# Reviewing nanobody designs against Sulfuriflexus RNA 2',3'-cyclic phosphodiesterase

The target is RNA 2',3'-cyclic phosphodiesterase from Sulfuriflexus: MPRPEQPKQQQPKQLNRQRLFFALWPDDAVRGACAGIIKQARNNHDGKAVQLNNLHITLAFLGYVSEAQRECVEAAADAISMAPFDLRFDHVGWFKRPKVLWLGAHETPEALLQLVADLNRGVRGCDIELDERPFATHLTLMRKVREFNEMETEPIDWRVDRFCLVQSLTHREGVEYQVVKSWQ

The starting nanobody and initial working design, numbered sequentially along the chain: QVQLVESGGSLVQPGGSLRLSCAASGRTFGIQLMGWFRQAPGKEREFVAAIGRKVGSPNYADSAKGRFTLSRDNTKNTVYLQMNSLKPDDTAVYYCAALEVDLYDPDPDDKLYWGQGTQVTVSS

All structures and binding outcomes here are computer predictions, not measurements.

## L33D+S57L

Binder Leu33 in CDR1 rests against target Arg17 and Tyr64, and Ser57 in CDR2 makes a backbone hydrogen bond to Arg17. According to the model, L33D+S57L likely diminishes binding greatly. No reliable pose emerges. Burying a carboxylate in leucine's place may be costly, though either replacement could be responsible.

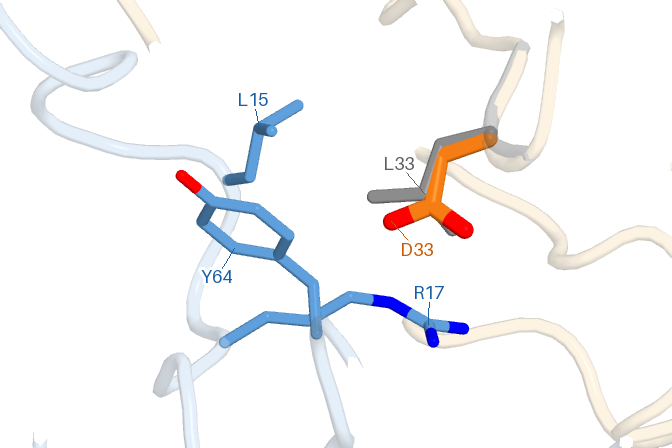
L33D overlaid on the earlier pose beside target Leu15, Arg17 and Tyr64, with the old side chain gray, the new one orange and target residues blue. Dashes in these pictures mark polar contacts in a single prediction; a bond that most other predictions lack is treated as absent in the text.

## L112E

Binder Leu112 in CDR3 only grazes target Gln9. In the prediction, the L112E variant seems to bind far less strongly than the working design. Its placement is uncertain, and so light a contact does not explain the loss.

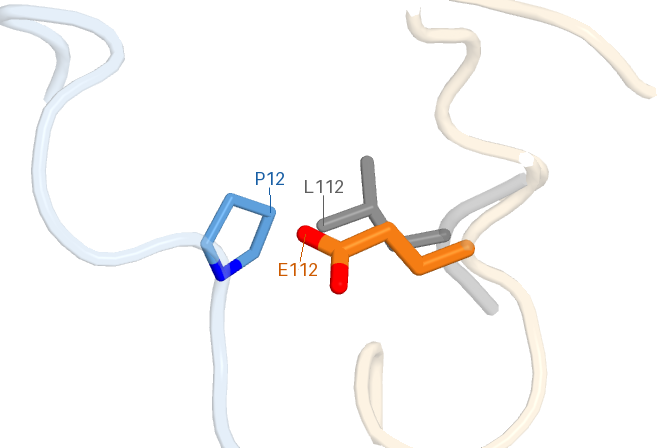
L112E overlaid on the earlier pose near target Pro12.

## P108N+D110Q

In CDR3, Pro108 lies against target Val175, while Asp110 forms a salt bridge with target Arg19 and both hydrogen-bonds and packs with Tyr64. The modelled complex with P108N+D110Q is likely much looser than with the working design. It has no dependable pose. Neutral glutamine cannot keep the salt bridge, a plausible but unisolated cause.

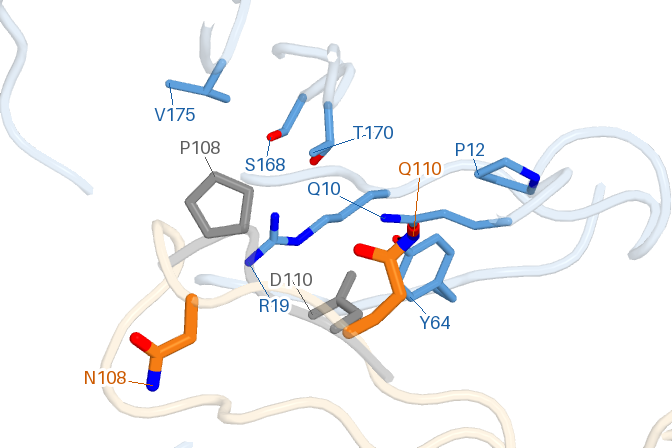
P108N+D110Q with nearby target residues including Arg19, Tyr64 and Val175.

## L33A+N59Y

Binder Leu33 contacts target Arg17 and Tyr64. Asn59 in CDR2 hydrogen-bonds to target Arg17 and the Leu15 backbone, and touches Ser66. L33A+N59Y gives a large loss in predicted affinity. The model cannot place it with confidence. Alanine may leave a gap, and tyrosine may be too bulky to reproduce asparagine's bonds.

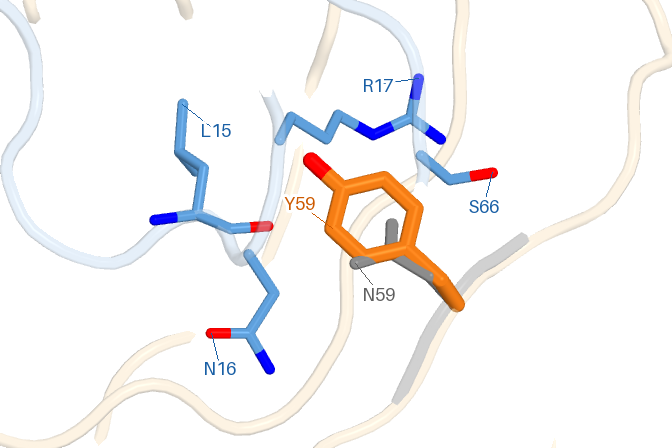
N59Y overlaid on the earlier pose among target Leu15, Asn16, Arg17 and Ser66.

## G52N+N59L

Gly52 in CDR2 brushes target Arg17, which binder Asn59 hydrogen-bonds along with the Leu15 backbone. The binder bearing G52N+N59L is expected to stick far worse than the working design. Asn52 makes only glancing contacts, and Leu59 lies against target Asn16 and Arg17 without hydrogen bonds. Binder Ser57 also loses its bond to Arg17. The missing polar contacts probably matter, although the replacements are not separated.

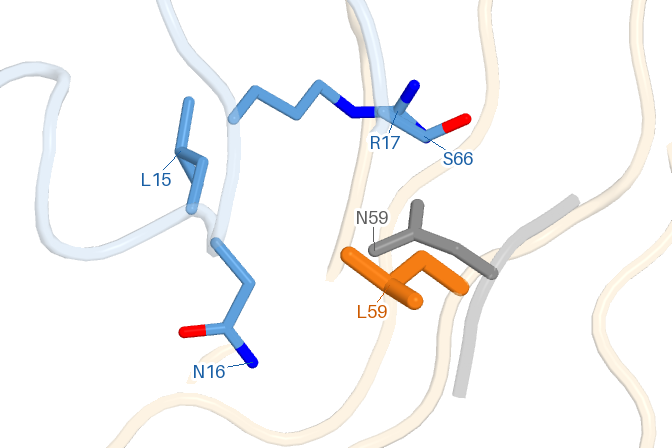
N59L beside target Leu15, Asn16, Arg17 and Ser66.

## K54R+D109N

Lys54 in CDR2 leans on target Asp127 and Glu129, while Asp109 in CDR3 has no lasting partner. By prediction, K54R+D109N may well bind about as tightly as the working design. Arg54 keeps the Glu129 contact and Asn109 stays free. Retaining a positive charge near this acidic loop may explain the tolerance. The pair is not kept.

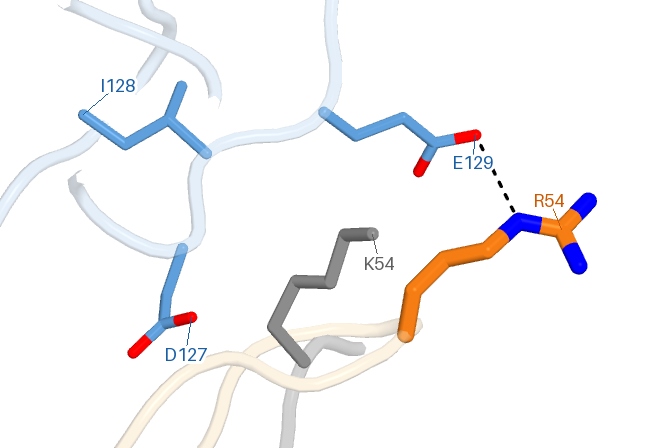
K54R near target Asp127, Ile128 and Glu129.

## K111D

Lys111 in CDR3 makes no persistent contact with the target. From what the model says, K111D likely weakens binding severely. No trustworthy pose results, and direct contacts offer no explanation. Another acid in this aspartate-rich loop might disturb its shape.

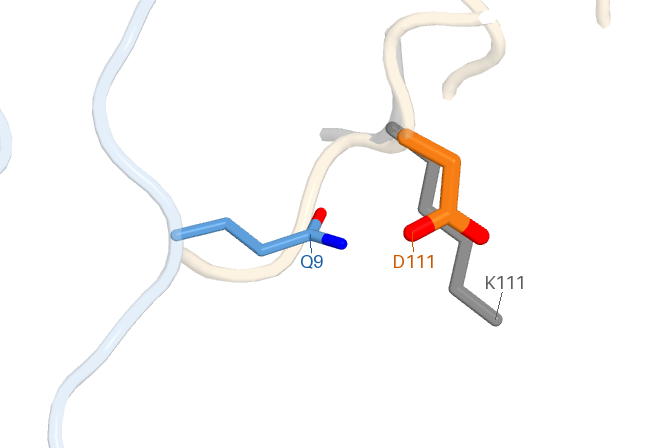
K111D overlaid on the earlier pose near target Gln9.

## L33Y+A50Y

Binder Leu33 sits against target Arg17 and Tyr64, and Ala50 in CDR2 lightly touches target Leu15 and Arg17. The L33Y+A50Y variant appears in the model to bind much less strongly than the working design. Its pose is unresolved, perhaps because the added rings crowd the same stretch of target.

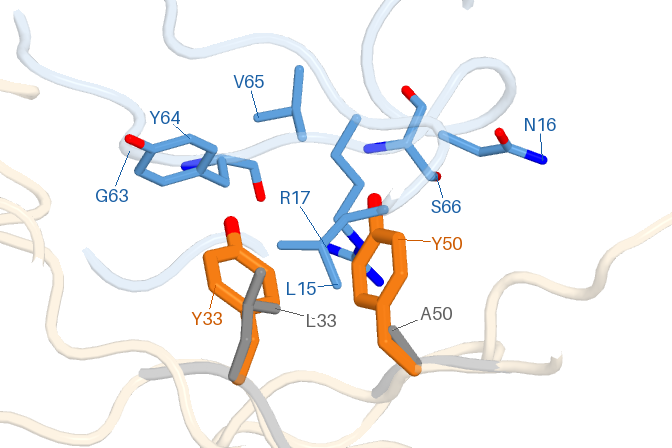
L33Y+A50Y overlaid on the earlier pose near target Leu15, Arg17 and Tyr64.

## P108G

Pro108 in CDR3 contacts target Val175. The predicted complex with P108G is likely tighter than with the working design. Gly108 merely skims target Arg19, binder Asp107 loses its backbone bond to Arg19, and binder Gln32 now meets target Gly63. Glycine's flexibility may let the loop settle more comfortably, since it adds little contact itself. P108G becomes the working design.

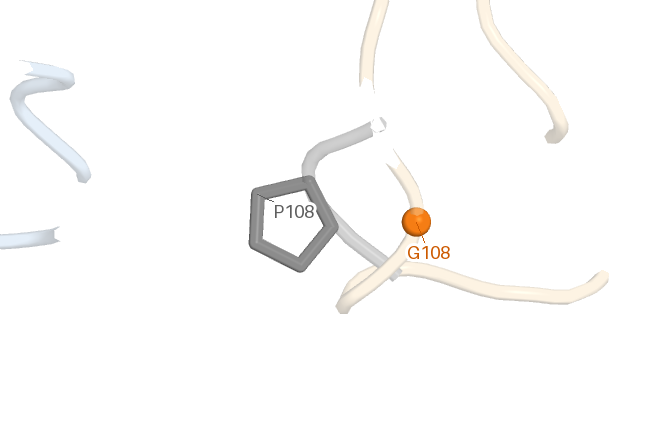
P108G with the old binder overlaid on the new pose and no target residue close enough to draw.

## G52R

Gly52 in CDR2 has only a faint contact with target Arg17. G52R leaves predicted affinity about level. Arg52 hydrogen-bonds to the backbone of target Leu62 and Tyr64 and forms a salt bridge with Glu129. However, it approaches the like-charged Arg17, and binder Arg53 loses its own bridge to Glu129, so gains and costs may cancel. The working design is unchanged.

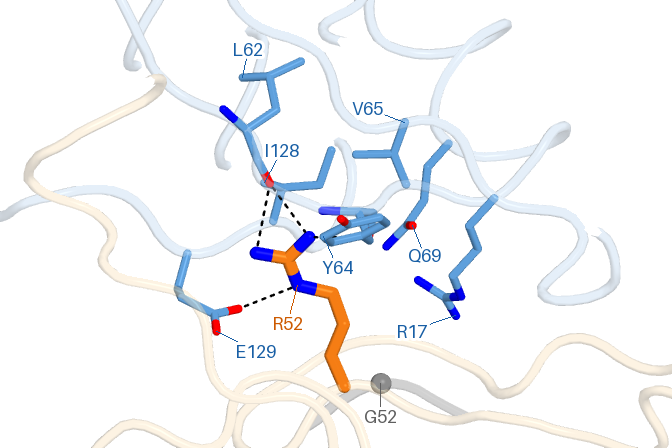
G52R among target residues including Arg17, Leu62, Tyr64 and Glu129.

## V55T+L99I

Val55 in CDR2 grazes target Asp127, and Leu99 in CDR3 rests on target Tyr64. The binder bearing V55T+L99I is predicted to stick better than the working design. Ile99 keeps the Tyr64 contact, while Thr55 packs against Asp127 and hydrogen-bonds to its backbone. Binder Gly56 also bonds to Asp127, and Lys54 takes over the Glu129 salt bridge from Arg53. Threonine's hydroxyl plausibly helps anchor CDR2, but its share is not isolated. Both replacements enter the working design.

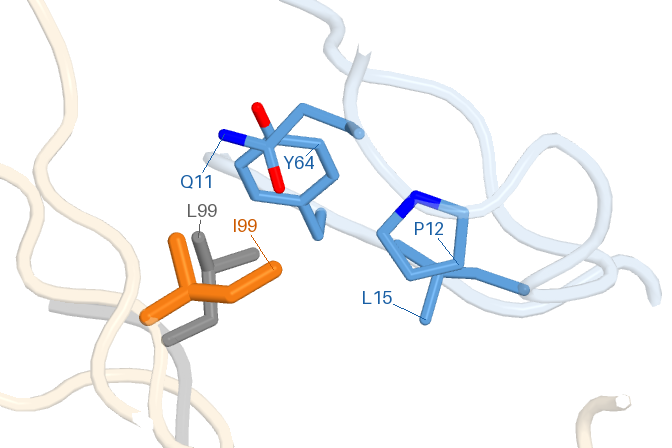
L99I beside target Gln11, Pro12, Leu15 and Tyr64.

## I51F+D107N

Ile51 in CDR2 scarcely reaches target Arg17. Asp107 in CDR3 now has a salt bridge to target Arg143 and a hydrogen bond to Tyr177. In the model, I51F+D107N may well bind less tightly than the working design. Phe51 remains peripheral, and Asn107 keeps the hydrogen bond but loses the bridge. The missing charge is a likely contributor.

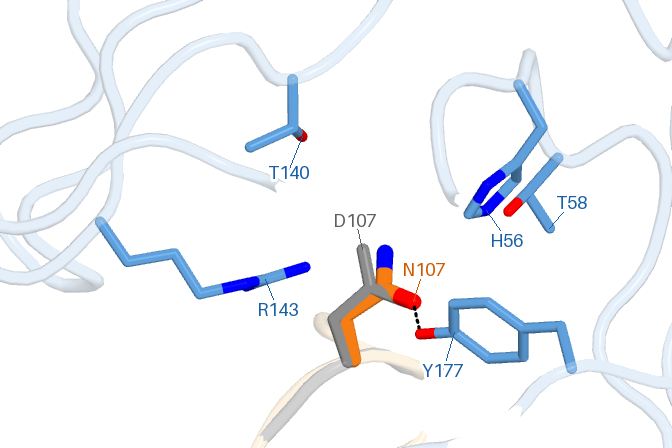
D107N near target residues including His56, Arg143 and Tyr177.

## D107V

Here binder Asp107, the partner of target Arg143 and Tyr177, is replaced alone. The model indicates that D107V likely diminishes binding sharply. Val107 lies against target Phe21 and Phe61 and makes backbone hydrogen bonds to Arg19 and Tyr177, but the salt bridge is gone. With the asparagine result, this suggests that the site favors a carboxylate and that nonpolar packing is a poor substitute.

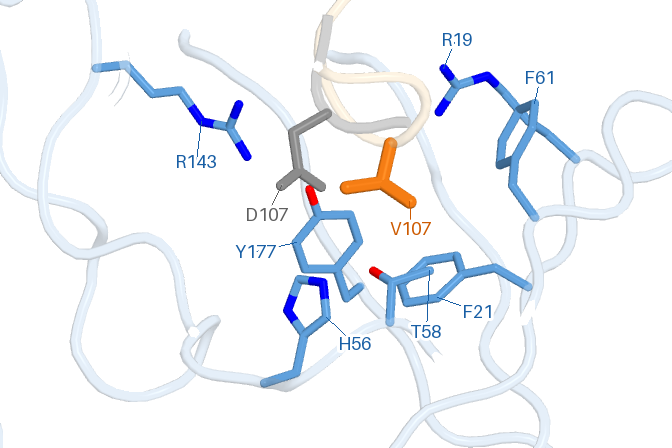
D107V among target residues including Phe21, Phe61, Arg143 and Tyr177.

## V101Y+D102G

In CDR3, Val101 contacts target Phe61 and Tyr64, and Asp102 brushes Phe61. The V101Y+D102G variant seems, as modelled, to bind about as strongly as the working design. Tyr101 adds contact with target Gly63 and a hydrogen bond to the Tyr64 backbone, while Gly102 has no regular partner. The pose shifts and binder Gln32 loses its hold on target Leu62 to Tyr64, so the ring may just trade one grip for another. Neither replacement is kept.

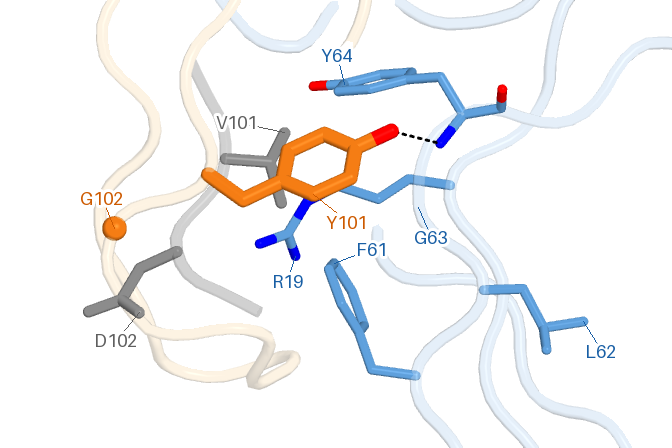
V101Y+D102G near target Arg19, Phe61, Leu62, Gly63 and Tyr64.

## L33Y+V101R

Binder Leu33 now lies against target Leu15 and Arg17, and Val101 against target Phe61 and Tyr64. The computed complex with L33Y+V101R is likely far looser than with the working design. No convincing pose is found. Tyrosine may crowd position 33, and arginine brings charge to a largely nonpolar contact; either could be responsible.

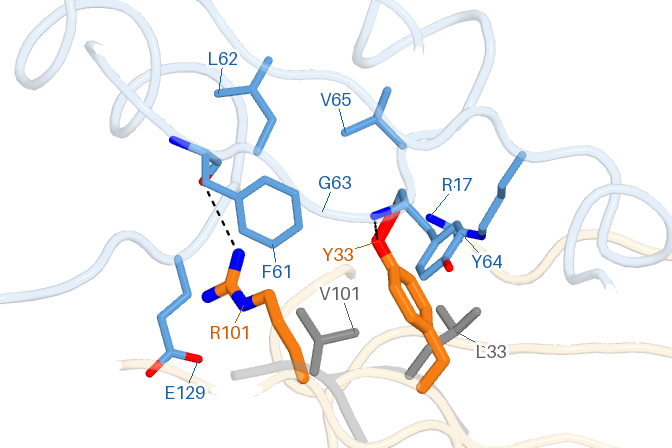
L33Y+V101R near target residues including Arg17, Phe61 and Tyr64.

## G52R+P106F

Binder Gly52 still grazes target Arg17. Pro106 in CDR3 touches target Thr58 and Phe61 and makes a backbone hydrogen bond to Arg19. G52R+P106F gives a gain in predicted affinity. Arg52 again bonds to the Leu62 and Tyr64 backbone and bridges to Glu129, this time without the close approach to Arg17. Phe106 keeps the Arg19 bond and packs against target Phe61 and Asp131. Since G52R alone made little difference earlier, the benefit may come from the aromatic ring, the intervening replacements or their combination with arginine. The pair joins the working design.

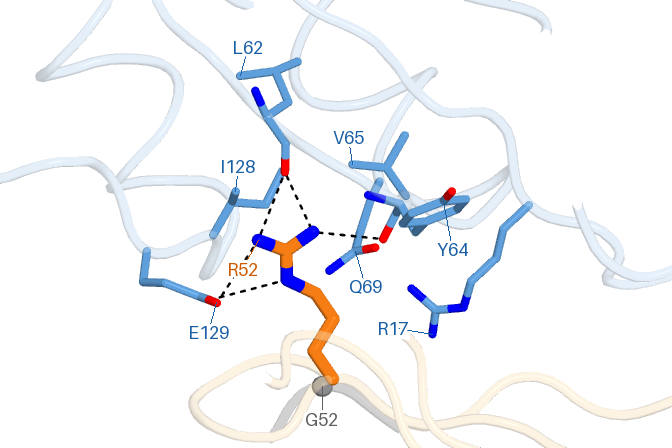
G52R among target residues including Arg17, Leu62, Tyr64 and Glu129.

## R52K

Binder Arg52 links the backbone of target Leu62 and Tyr64 with the Glu129 side chain. The binder bearing R52K is expected to stick much worse than the working design. Lys52 keeps the Tyr64 bond but loses Leu62 and Glu129, and lies against the positive Arg17. Binder Thr55 also loses its hold on target Asp127. Charge alone appears insufficient, probably because arginine's broad guanidinium group can reach several acceptors at once.

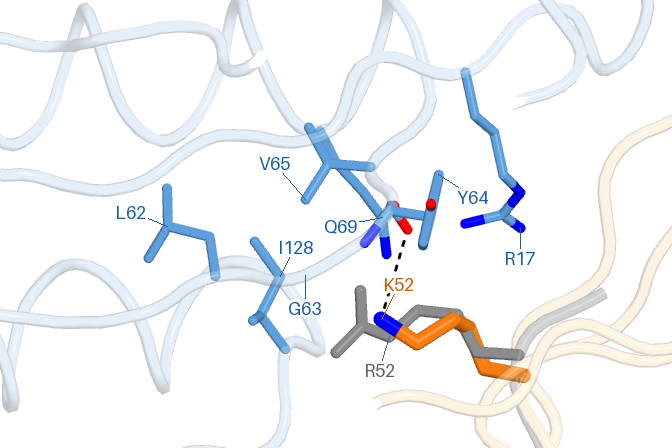
R52K near target residues including Arg17, Leu62 and Tyr64.

## D110L

Asp110 in CDR3 still pairs with target Arg19 and hydrogen-bonds and packs with Tyr64. Taken alone, D110L may well bind far less tightly than the working design, the model predicts. It yields no reliable pose. Leucine can supply neither polar interaction, which, like the earlier design containing D110Q, points to a need for the carboxylate.

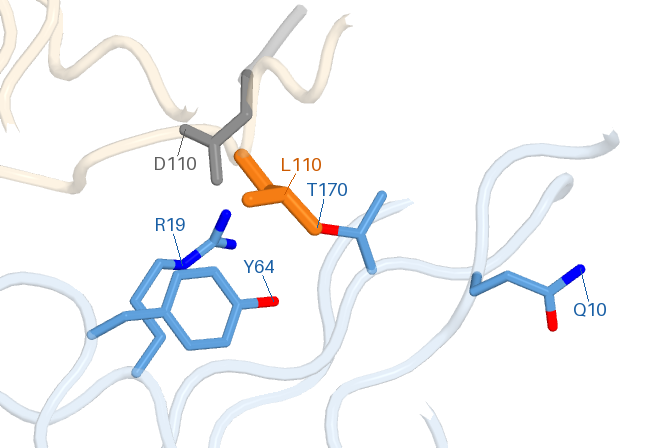
D110L near target Gln10, Arg19, Tyr64 and Thr170.

## What the predictions favor against this target

The best design carries G52R+V55T+L99I+P106F+P108G. It has a confidently modelled interface and is predicted to bind far better than the start.

Its sequence is: QVQLVESGGSLVQPGGSLRLSCAASGRTFGIQLMGWFRQAPGKEREFVAAIRRKTGSPNYADSAKGRFTLSRDNTKNTVYLQMNSLKPDDTAVYYCAAIEVDLYDFDGDDKLYWGQGTQVTVSS

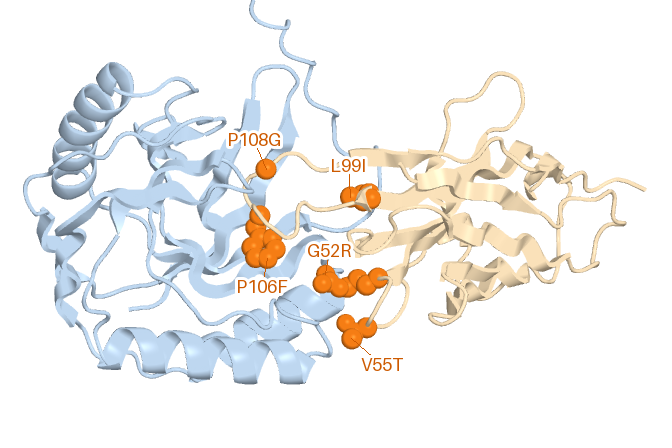
The whole final complex, with the target pale blue, the binder pale orange and side chains that differ from the start as orange spheres.

The predictions favor acidic CDR3 side chains at specific sites. Binder Asp110 engages target Arg19 and Tyr64. Asp107 ends up hydrogen-bonded to target His56 and Tyr177, with binder Asp105 taking the salt bridge to Arg143. Nonpolar side chains at binder positions 99, 101 and 106 cover target Pro12, Tyr64 and Phe61, and flexible glycine is preferred to proline at 108.

In CDR2, the favored arrangement has Arg52 joining the target's Leu62 and Tyr64 backbone to Glu129, Thr55 bonding to the loop from Asp127 to Glu129, and Asn59 bonding along Leu15 to Arg17. Binder Leu33 and framework Phe47 pack against that last stretch. Every design that replaces Leu33 or Asn59 fares far worse in the model, though always with a second replacement present.

The predictions argue against removing the charge at binder positions 107 and 110, substituting lysine for Arg52, or placing acids at 111 and 112. Those last two positions show that a residue with little target contact can still matter greatly.